Side-chain replacements in a minibinder against arsenate reductase

The target was arsenate reductase from Arcobacteraceae, possibly a single domain of the protein. Its binding site spanned loops and helices and mixed charged side chains with prolines and tyrosine.

Target sequence: MQNIEIWHNQSCSKSNSAKDYLDSNKIAVKVRDYLDNPPSKEELKELLTKLNLKIKDIIRDSEKLYYDLDIQKIQDDENLLEIVSKNPILIQRPIIIGETKAFIARPPLKIEEILNEF

Starting binder, 72 residues in three helices: LSEAEMKARKRLGMDLDLLMAARAGQPWDSEAADSIDDVQDAIYEADERGEVVTEALIRSLVREAIRRRANQ

The predicted pose of the binder on its target:
């Protein structure tokens, strides 16, 4: 089993569902409480490579802050990385991170499919 | 992103407007954000099932998301 990390928010039912699925299947994971321990811009860049996504693709547009900061109109990915690293609530969750690949586990039903990809 | 994921994101504007209207007078707090997340996921799931995502369906998903959070 490769090393797997989950970026987790214990106050989020979707994040909890993913964590519970992993626990019930006896899959050992490192838990990152990314709200208490925010990723740096460099960590976000590494994550985006594993996700094969752009920074805009991992921003939660359900947050009021997304609209307060007018994120939809920001074109500069370096600016977005800076904003997201300073405002981790904007990061999509949960994220399941392996050695070479990562996936956003939403909807929660995707977790089984995701684990088959590792 | 999967095709279903892309379709769900393109529909966010309508679902956001309908949800905020249904929550009239309530703040855009973490509960509102969670409800929006629920609608986004439900739209993705409906699209995965091959269902046509209509305004009527989105309205029903908004009501369900609000009801689910009220039962917490």
């Amino acid at each position: 089993m490769q090393n797997i990390e989950i970026w987790h928010n214990q106050s989020c039912s979707k994040s909890n569902s993913a964590k519970d699925y992993l626990d019930s299947n006896k899959i050992a994971v490192k838990v990152r409480d990314y709200l208490d321990n925010p990723p740096s811009k460099e960590e976000l860049k590494e994550l985006l490579t594993k996700l094969n996504l752009k920074i805009k693709d991992i921003i939660r547009d359900s947050e009021k802050l997304y609209y307060d900061l007018d994120i939809q109109k920001i074109q500069d990915d370096e600016n977005l990385l800076e904003i997201v690293s300073k405002n981790p609530i904007l990061i999509q969750r949960p994220i399941i991170i392996g050695e070479t690949k990562a996936f956003i586990a939403r909807p929660p039903l995707k977790i089984e499919e995701i684990l088959n990809e590792f | 992103l999967s095709e279903a994921e892309m379709k769900a994101r393109k529909r966010l504007g309508m679902d956001l407007d309908l949800l905020m209207a249904a929550r009239a007078g309530q703040p855009w707090d973490s509960e509102a954000a969670d409800s929006i997340d629920d609608v986004q996921d439900a739209i993705y799931e409906a699209d995965e099932r091959g269902e046509v995502v209509t305004e009527a369906l989105i309205r029903s998903l908004v009501r369900e998301a609000i009801r689910r959070r009220a039962n917490q």

All structures and outcomes here were computed rather than measured, so experiments might show different effects.

Initially, the binder's loop residue Trp28 lay against target residues Ser62 to Lys64 and Tyr67, while acidic side chains on its second helix faced target Lys14, Arg60, Arg93 and Arg106. Each variant was made from, and compared with, the best design so far, called the parent sequence.

For M14K+Q40N+L61F, predicted affinity improved. Binder position 40, in the second helix, gave up hydrogen bonds to target Asp61 and Arg106, while positions 14 and 61 had no stable contact before or after. The binder shifted, bringing its Ala4 and Ala8 onto target Tyr67 in place of its Leu16, and pairing its Lys7 with target Asp70. No single replacement could be credited, and all three were carried forward.

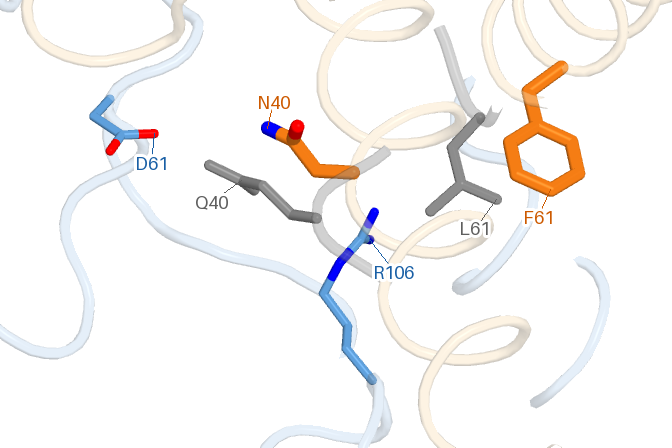
Q40N and L61F with target Asp61 and Arg106; old side chains are gray, new ones orange and target residues blue. In every panel, a dashed line is a polar contact in that particular model; the text follows the consensus of the predictions, so the two can differ.

The W28I+D34Y+Y44I variant looked like a large step backward in the predictions, with no reliable placement on the target. It removed the binder's Trp28 ring, its Asp34 salt bridges to target Arg60 and Arg93, and its Tyr44 ring against target Pro107 and Pro108.

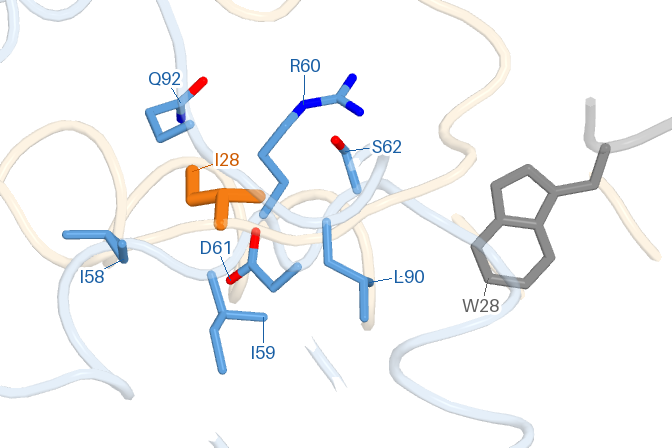
W28I laid onto the parent's pose, with target Arg60, Asp61 and Ser62.

Modelled binding of R11K+S30Y+A33D was far weaker than that of the parent sequence, and its position was uncertain. Binder Arg11 had paired with target Asp61, and binder Ala33 had nestled against target Ser62 and Glu63. An aspartate there may have been repelled by that glutamate.

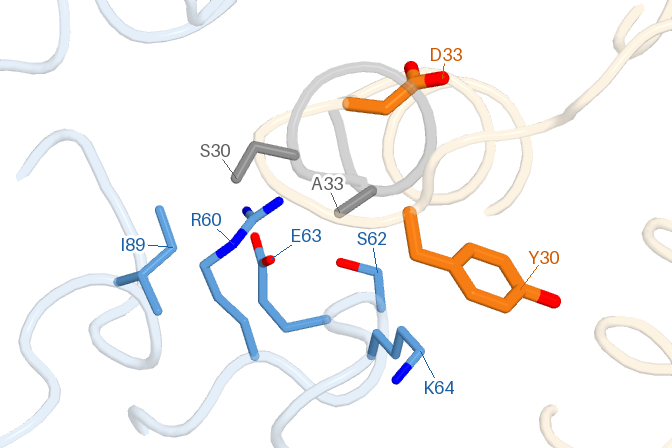
A33D and S30Y with target Ser62, Glu63 and Ile89.

S30K+A33V+D41T was predicted to leave a far poorer binder, with no dependable bound structure. Branched valine may have crowded binder position 33, while threonine could not reproduce the salt bridge from binder Asp41 to target Arg106.

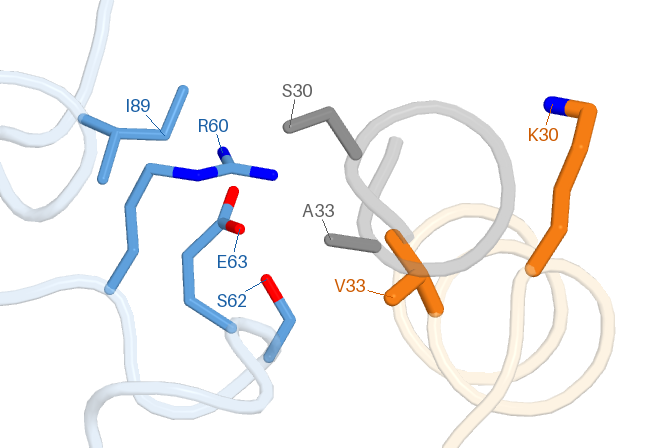
A33V and S30K with target Arg60, Ser62 and Glu63.

For A8L+I36T+R69T, computed affinity was severely compromised. Binder Ala8 had rested on target Tyr67, and binder Ile36 on target Ser62. Enlarging the former or making the latter smaller and polar might have spoiled the fit, but no trustworthy arrangement emerged to check this.

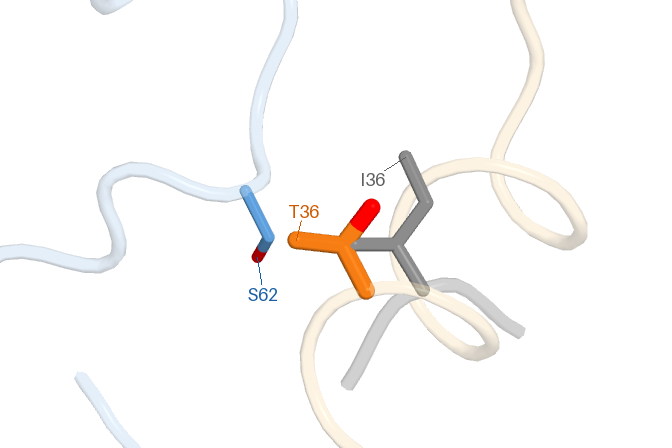
I36T with target Ser62.

R11Y+W28L+Y44L looked like a major predicted setback and could not be placed with confidence. The binder lost the Arg11 charge that had complemented target Asp61, and leucines replaced its broad aromatic surfaces against target Tyr67 and the two prolines.

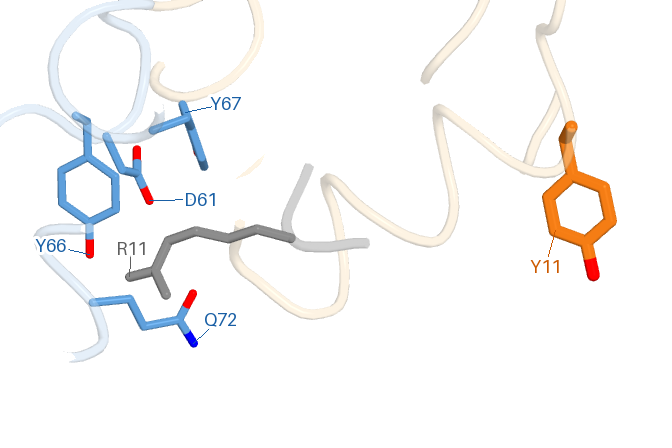
R11Y laid onto the parent's pose, with target Asp61, Tyr66 and Tyr67.

The modelled binding of A8V+D37E+Q72I was weaker than the parent's. Binder Asp37 had formed a salt bridge with target Arg60. The longer glutamate kept a hydrogen bond to target Ser62 and reached Gln92 and Arg106, but also approached the like charge of Asp61. That repulsion may have hurt, as may the loss of first-helix contacts, including binder Ala8 against target Tyr67.

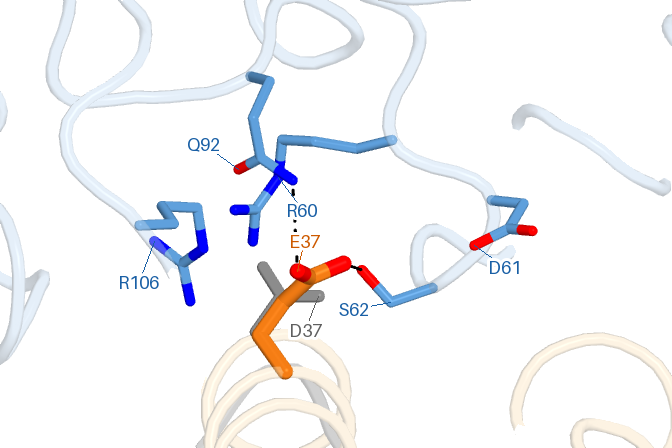
D37E with target Arg60, Asp61, Ser62, Gln92 and Arg106.

K7E+W28F+A42E was predicted to make a much poorer binder, of unresolved orientation. Binder Lys7 had paired with target Asp70, so glutamate reversed a favorable charge. Phenylalanine kept binder position 28 aromatic but lacked tryptophan's ring NH, the likely hydrogen-bond donor to the target Ser62 backbone.

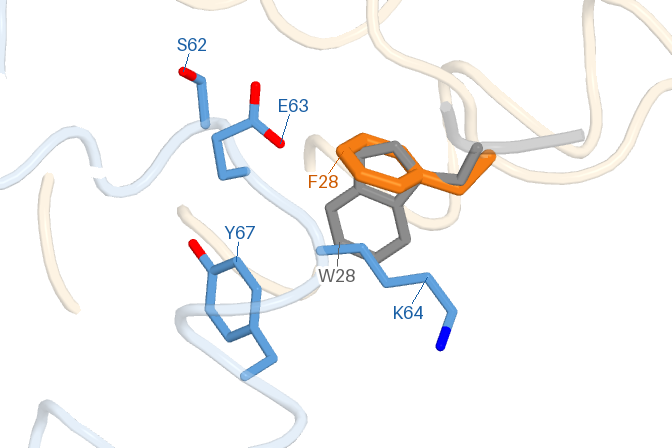
W28F with target Ser62, Glu63, Lys64 and Tyr67.

With L12R+D41T+E48L, predicted affinity fell sharply and no convincing complex formed. Binder Leu12 and Glu48 had only grazed the target, whereas Asp41 had engaged target Lys14, Arg106 and Pro107. This again cast suspicion on D41T without isolating it.

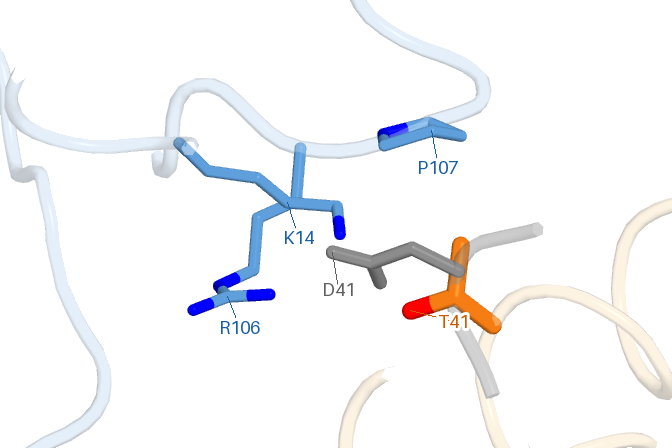
D41T with target Lys14, Arg106 and Pro107.

W28D+D34E+I36S looked far worse in the modelling, which found no secure placement. Small polar side chains replaced the binder's hydrophobic cover around target Ser62, and keeping a negative charge at binder position 34 did not rescue the variant.

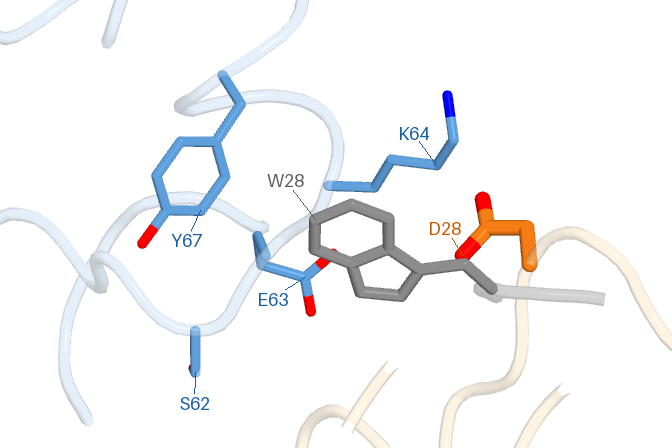
W28D with target Ser62, Glu63, Lys64 and Tyr67.

Computed binding of A8S+I36S+D38N was weaker than that of the parent sequence. Binder position 38 switched its hydrogen bond from target Ser13 to Arg106, and binder Asp41 gained a salt bridge to target Lys14. Losses apparently outweighed this: binder Ser36 only brushed target Ser62, and several first-helix contacts disappeared.

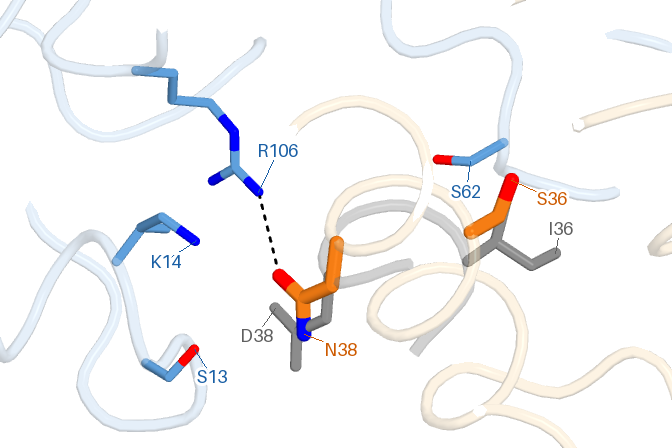
D38N and I36S with target Ser13, Ser62 and Arg106.

D17Y+S30H+S35L was predicted to make a better binder. In the second helix, His30 hydrogen-bonded to target Glu63, which the shorter serine had scarcely reached, while binder positions 17 and 35 stayed out of steady contact. Binder Lys14 now engaged target Asp61 and Tyr67 as contacts from binder Ala4, Lys7 and Ala8 lapsed, and binder Asp41 formed a salt bridge with target Lys14. This variant became the parent sequence.

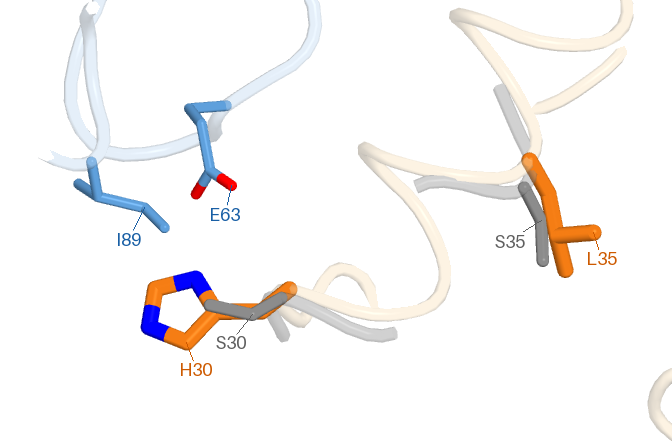
S30H and S35L with target Glu63 and Ile89.

For A33L+D34T+I36V, predicted affinity was badly compromised and the bound geometry was undetermined. Leucine may have been too bulky beside target Ser62 and Glu63, and threonine offered no charge to target Arg60 and Arg93.

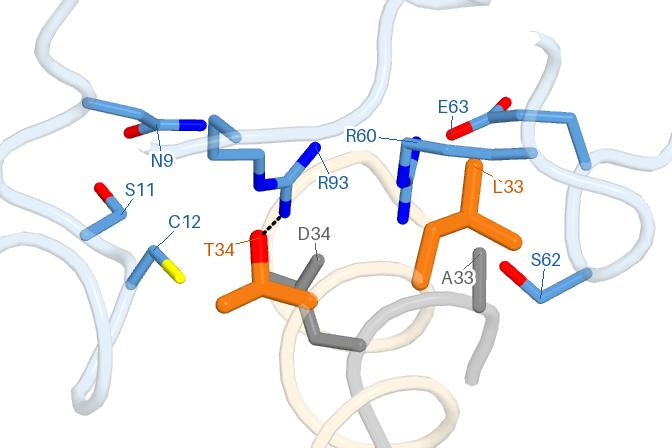
A33L and D34T with target Arg60, Ser62, Glu63 and Arg93.

W28Y+D34Y+Y44W looked like a steep decline in modelled binding. Binder Tyr28 kept the hydrogen bond to the target Ser62 backbone but lost touch with Glu63 and Tyr67. Binder Tyr34 lay against target Ser11 and Arg93 without the former salt bridges, while binder Trp44 still covered the prolines. The first two replacements were therefore the likelier causes.

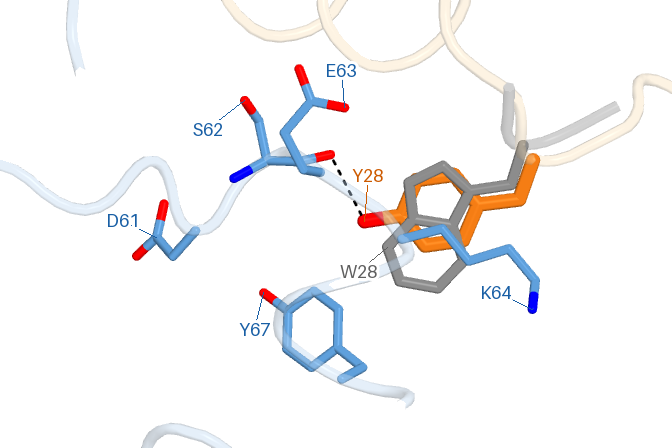
W28Y with target Ser62, Glu63, Lys64 and Tyr67.

Predicted binding of H30S+V52R+T54S was on par with that of the parent sequence, which was retained. Binder loop positions 52 and 54 made no lasting contact, and Ser30 gave up the hydrogen bond to target Glu63, suggesting that this bond contributed little.

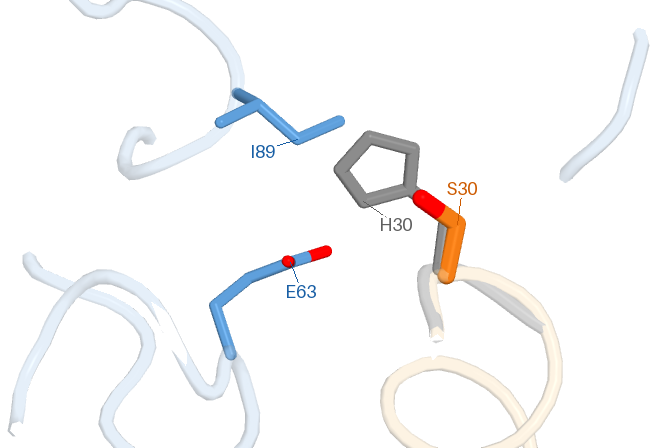
H30S with target Glu63 and Ile89.

W28Y+A33L+Y44L was predicted to leave a far poorer binder that lacked a credible docked position. It shrank the binder's side chains against target Tyr67 and the prolines while enlarging one beside target Ser62, plausibly spoiling the match in shape.

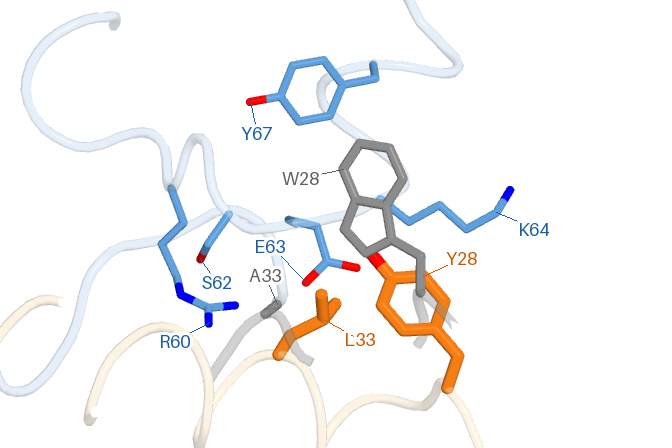
A33L and W28Y with target Ser62, Glu63 and Tyr67.

For H30W+D38N+E45D, computed affinity was essentially unaltered, and the parent sequence stayed. Binder Trp30 touched target Ser11 instead of Glu63, binder Asn38 hydrogen-bonded to target Ser13 and Arg106, and binder Asp45 remained on target Pro107. The gains may have offset the lost salt bridge between binder Asp34 and target Arg60.

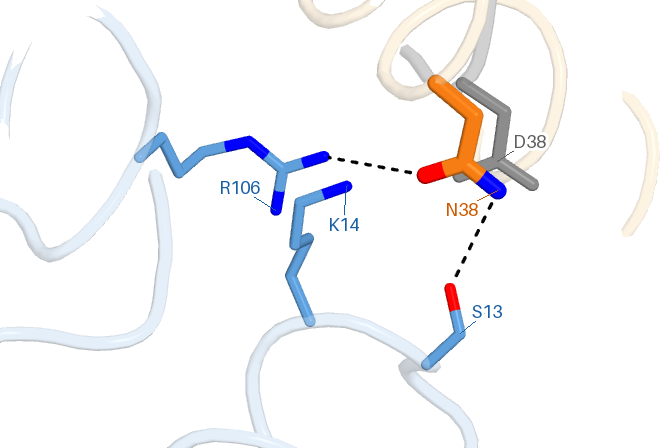
D38N with target Ser13, Lys14 and Arg106.

K14L+A22K+E64D looked like a step backward in predicted binding. Binder Leu14 still touched target Tyr67 but could neither hydrogen-bond to it nor pair with target Asp61. Since binder positions 22 and 64 made no stable contact, losing the lysine's charged tip was the likeliest explanation.

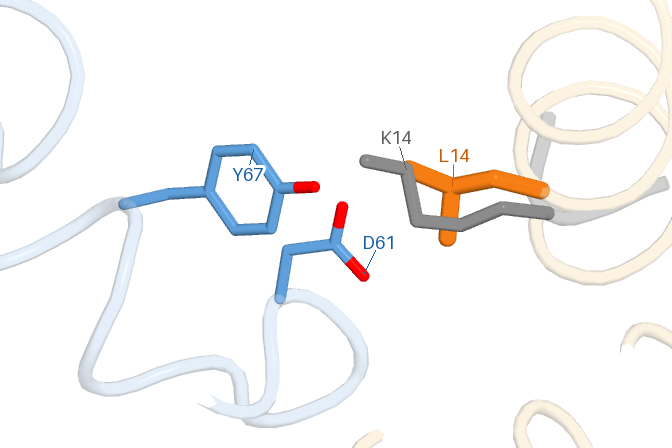
K14L with target Asp61 and Tyr67.

Modelled binding of W28Y+H30S+L35A was weaker than the parent's. Binder Tyr28 no longer reached target Tyr67, binder Ser30 lost the bond to target Glu63, and position 35 remained off the interface. H30S had been tolerated earlier, which pointed toward the smaller ring, although an indirect effect of L35A remained possible.

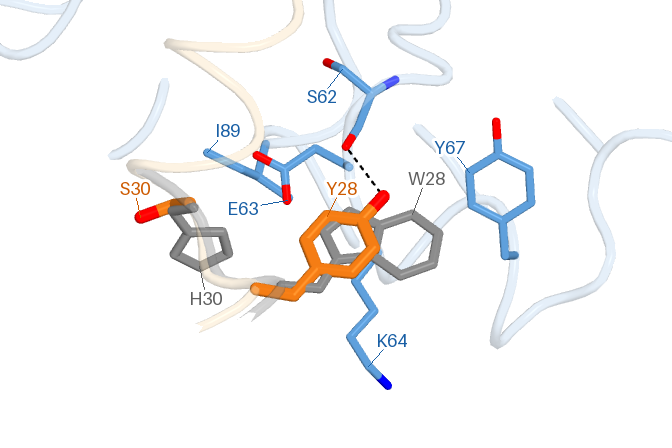
W28Y and H30S with target Ser62, Glu63 and Tyr67.

The best design overall carried M14K+D17Y+S30H+S35L+Q40N+L61F. It had a confidently modelled interface and was predicted to be far better than the start.

Final sequence: LSEAEMKARKRLGKDLYLLMAARAGQPWDHEAADLIDDVNDAIYEADERGEVVTEALIRSFVREAIRRRANQ

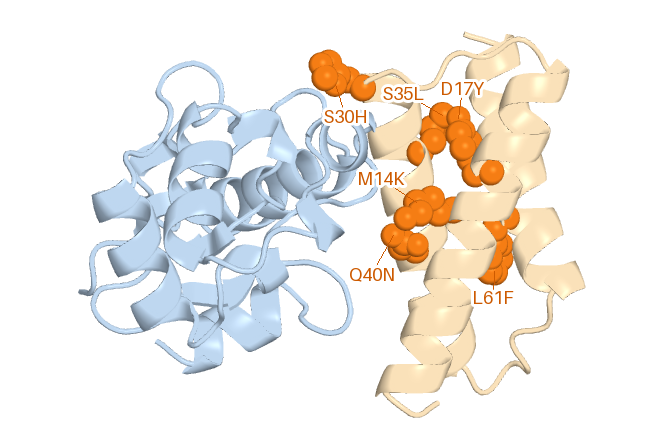
The final complex, with the target pale blue, the binder pale orange and side chains that differ from the start as orange spheres.

The predictions favored a close fit around target Ser62, with binder tryptophan at 28 also reaching target Tyr67, small alanine at 33 and hydrophobic isoleucine at 36. They favored aspartates at binder positions 34, 37 and 41 facing the target's Arg60, Arg93, Lys14 and Arg106, and a binder lysine at 14 for target Asp61 and Tyr67. An aromatic ring at binder position 44 covered the target's prolines, while positions 30, 38 and 45 tolerated change.

Variants fared worse in the predictions when they shrank binder Trp28 or Ile36, enlarged Ala33, lengthened Asp37, or removed the charge from Lys14, Asp34 or Asp41. Because replacements always came in groups, each of these preferences remained an inference.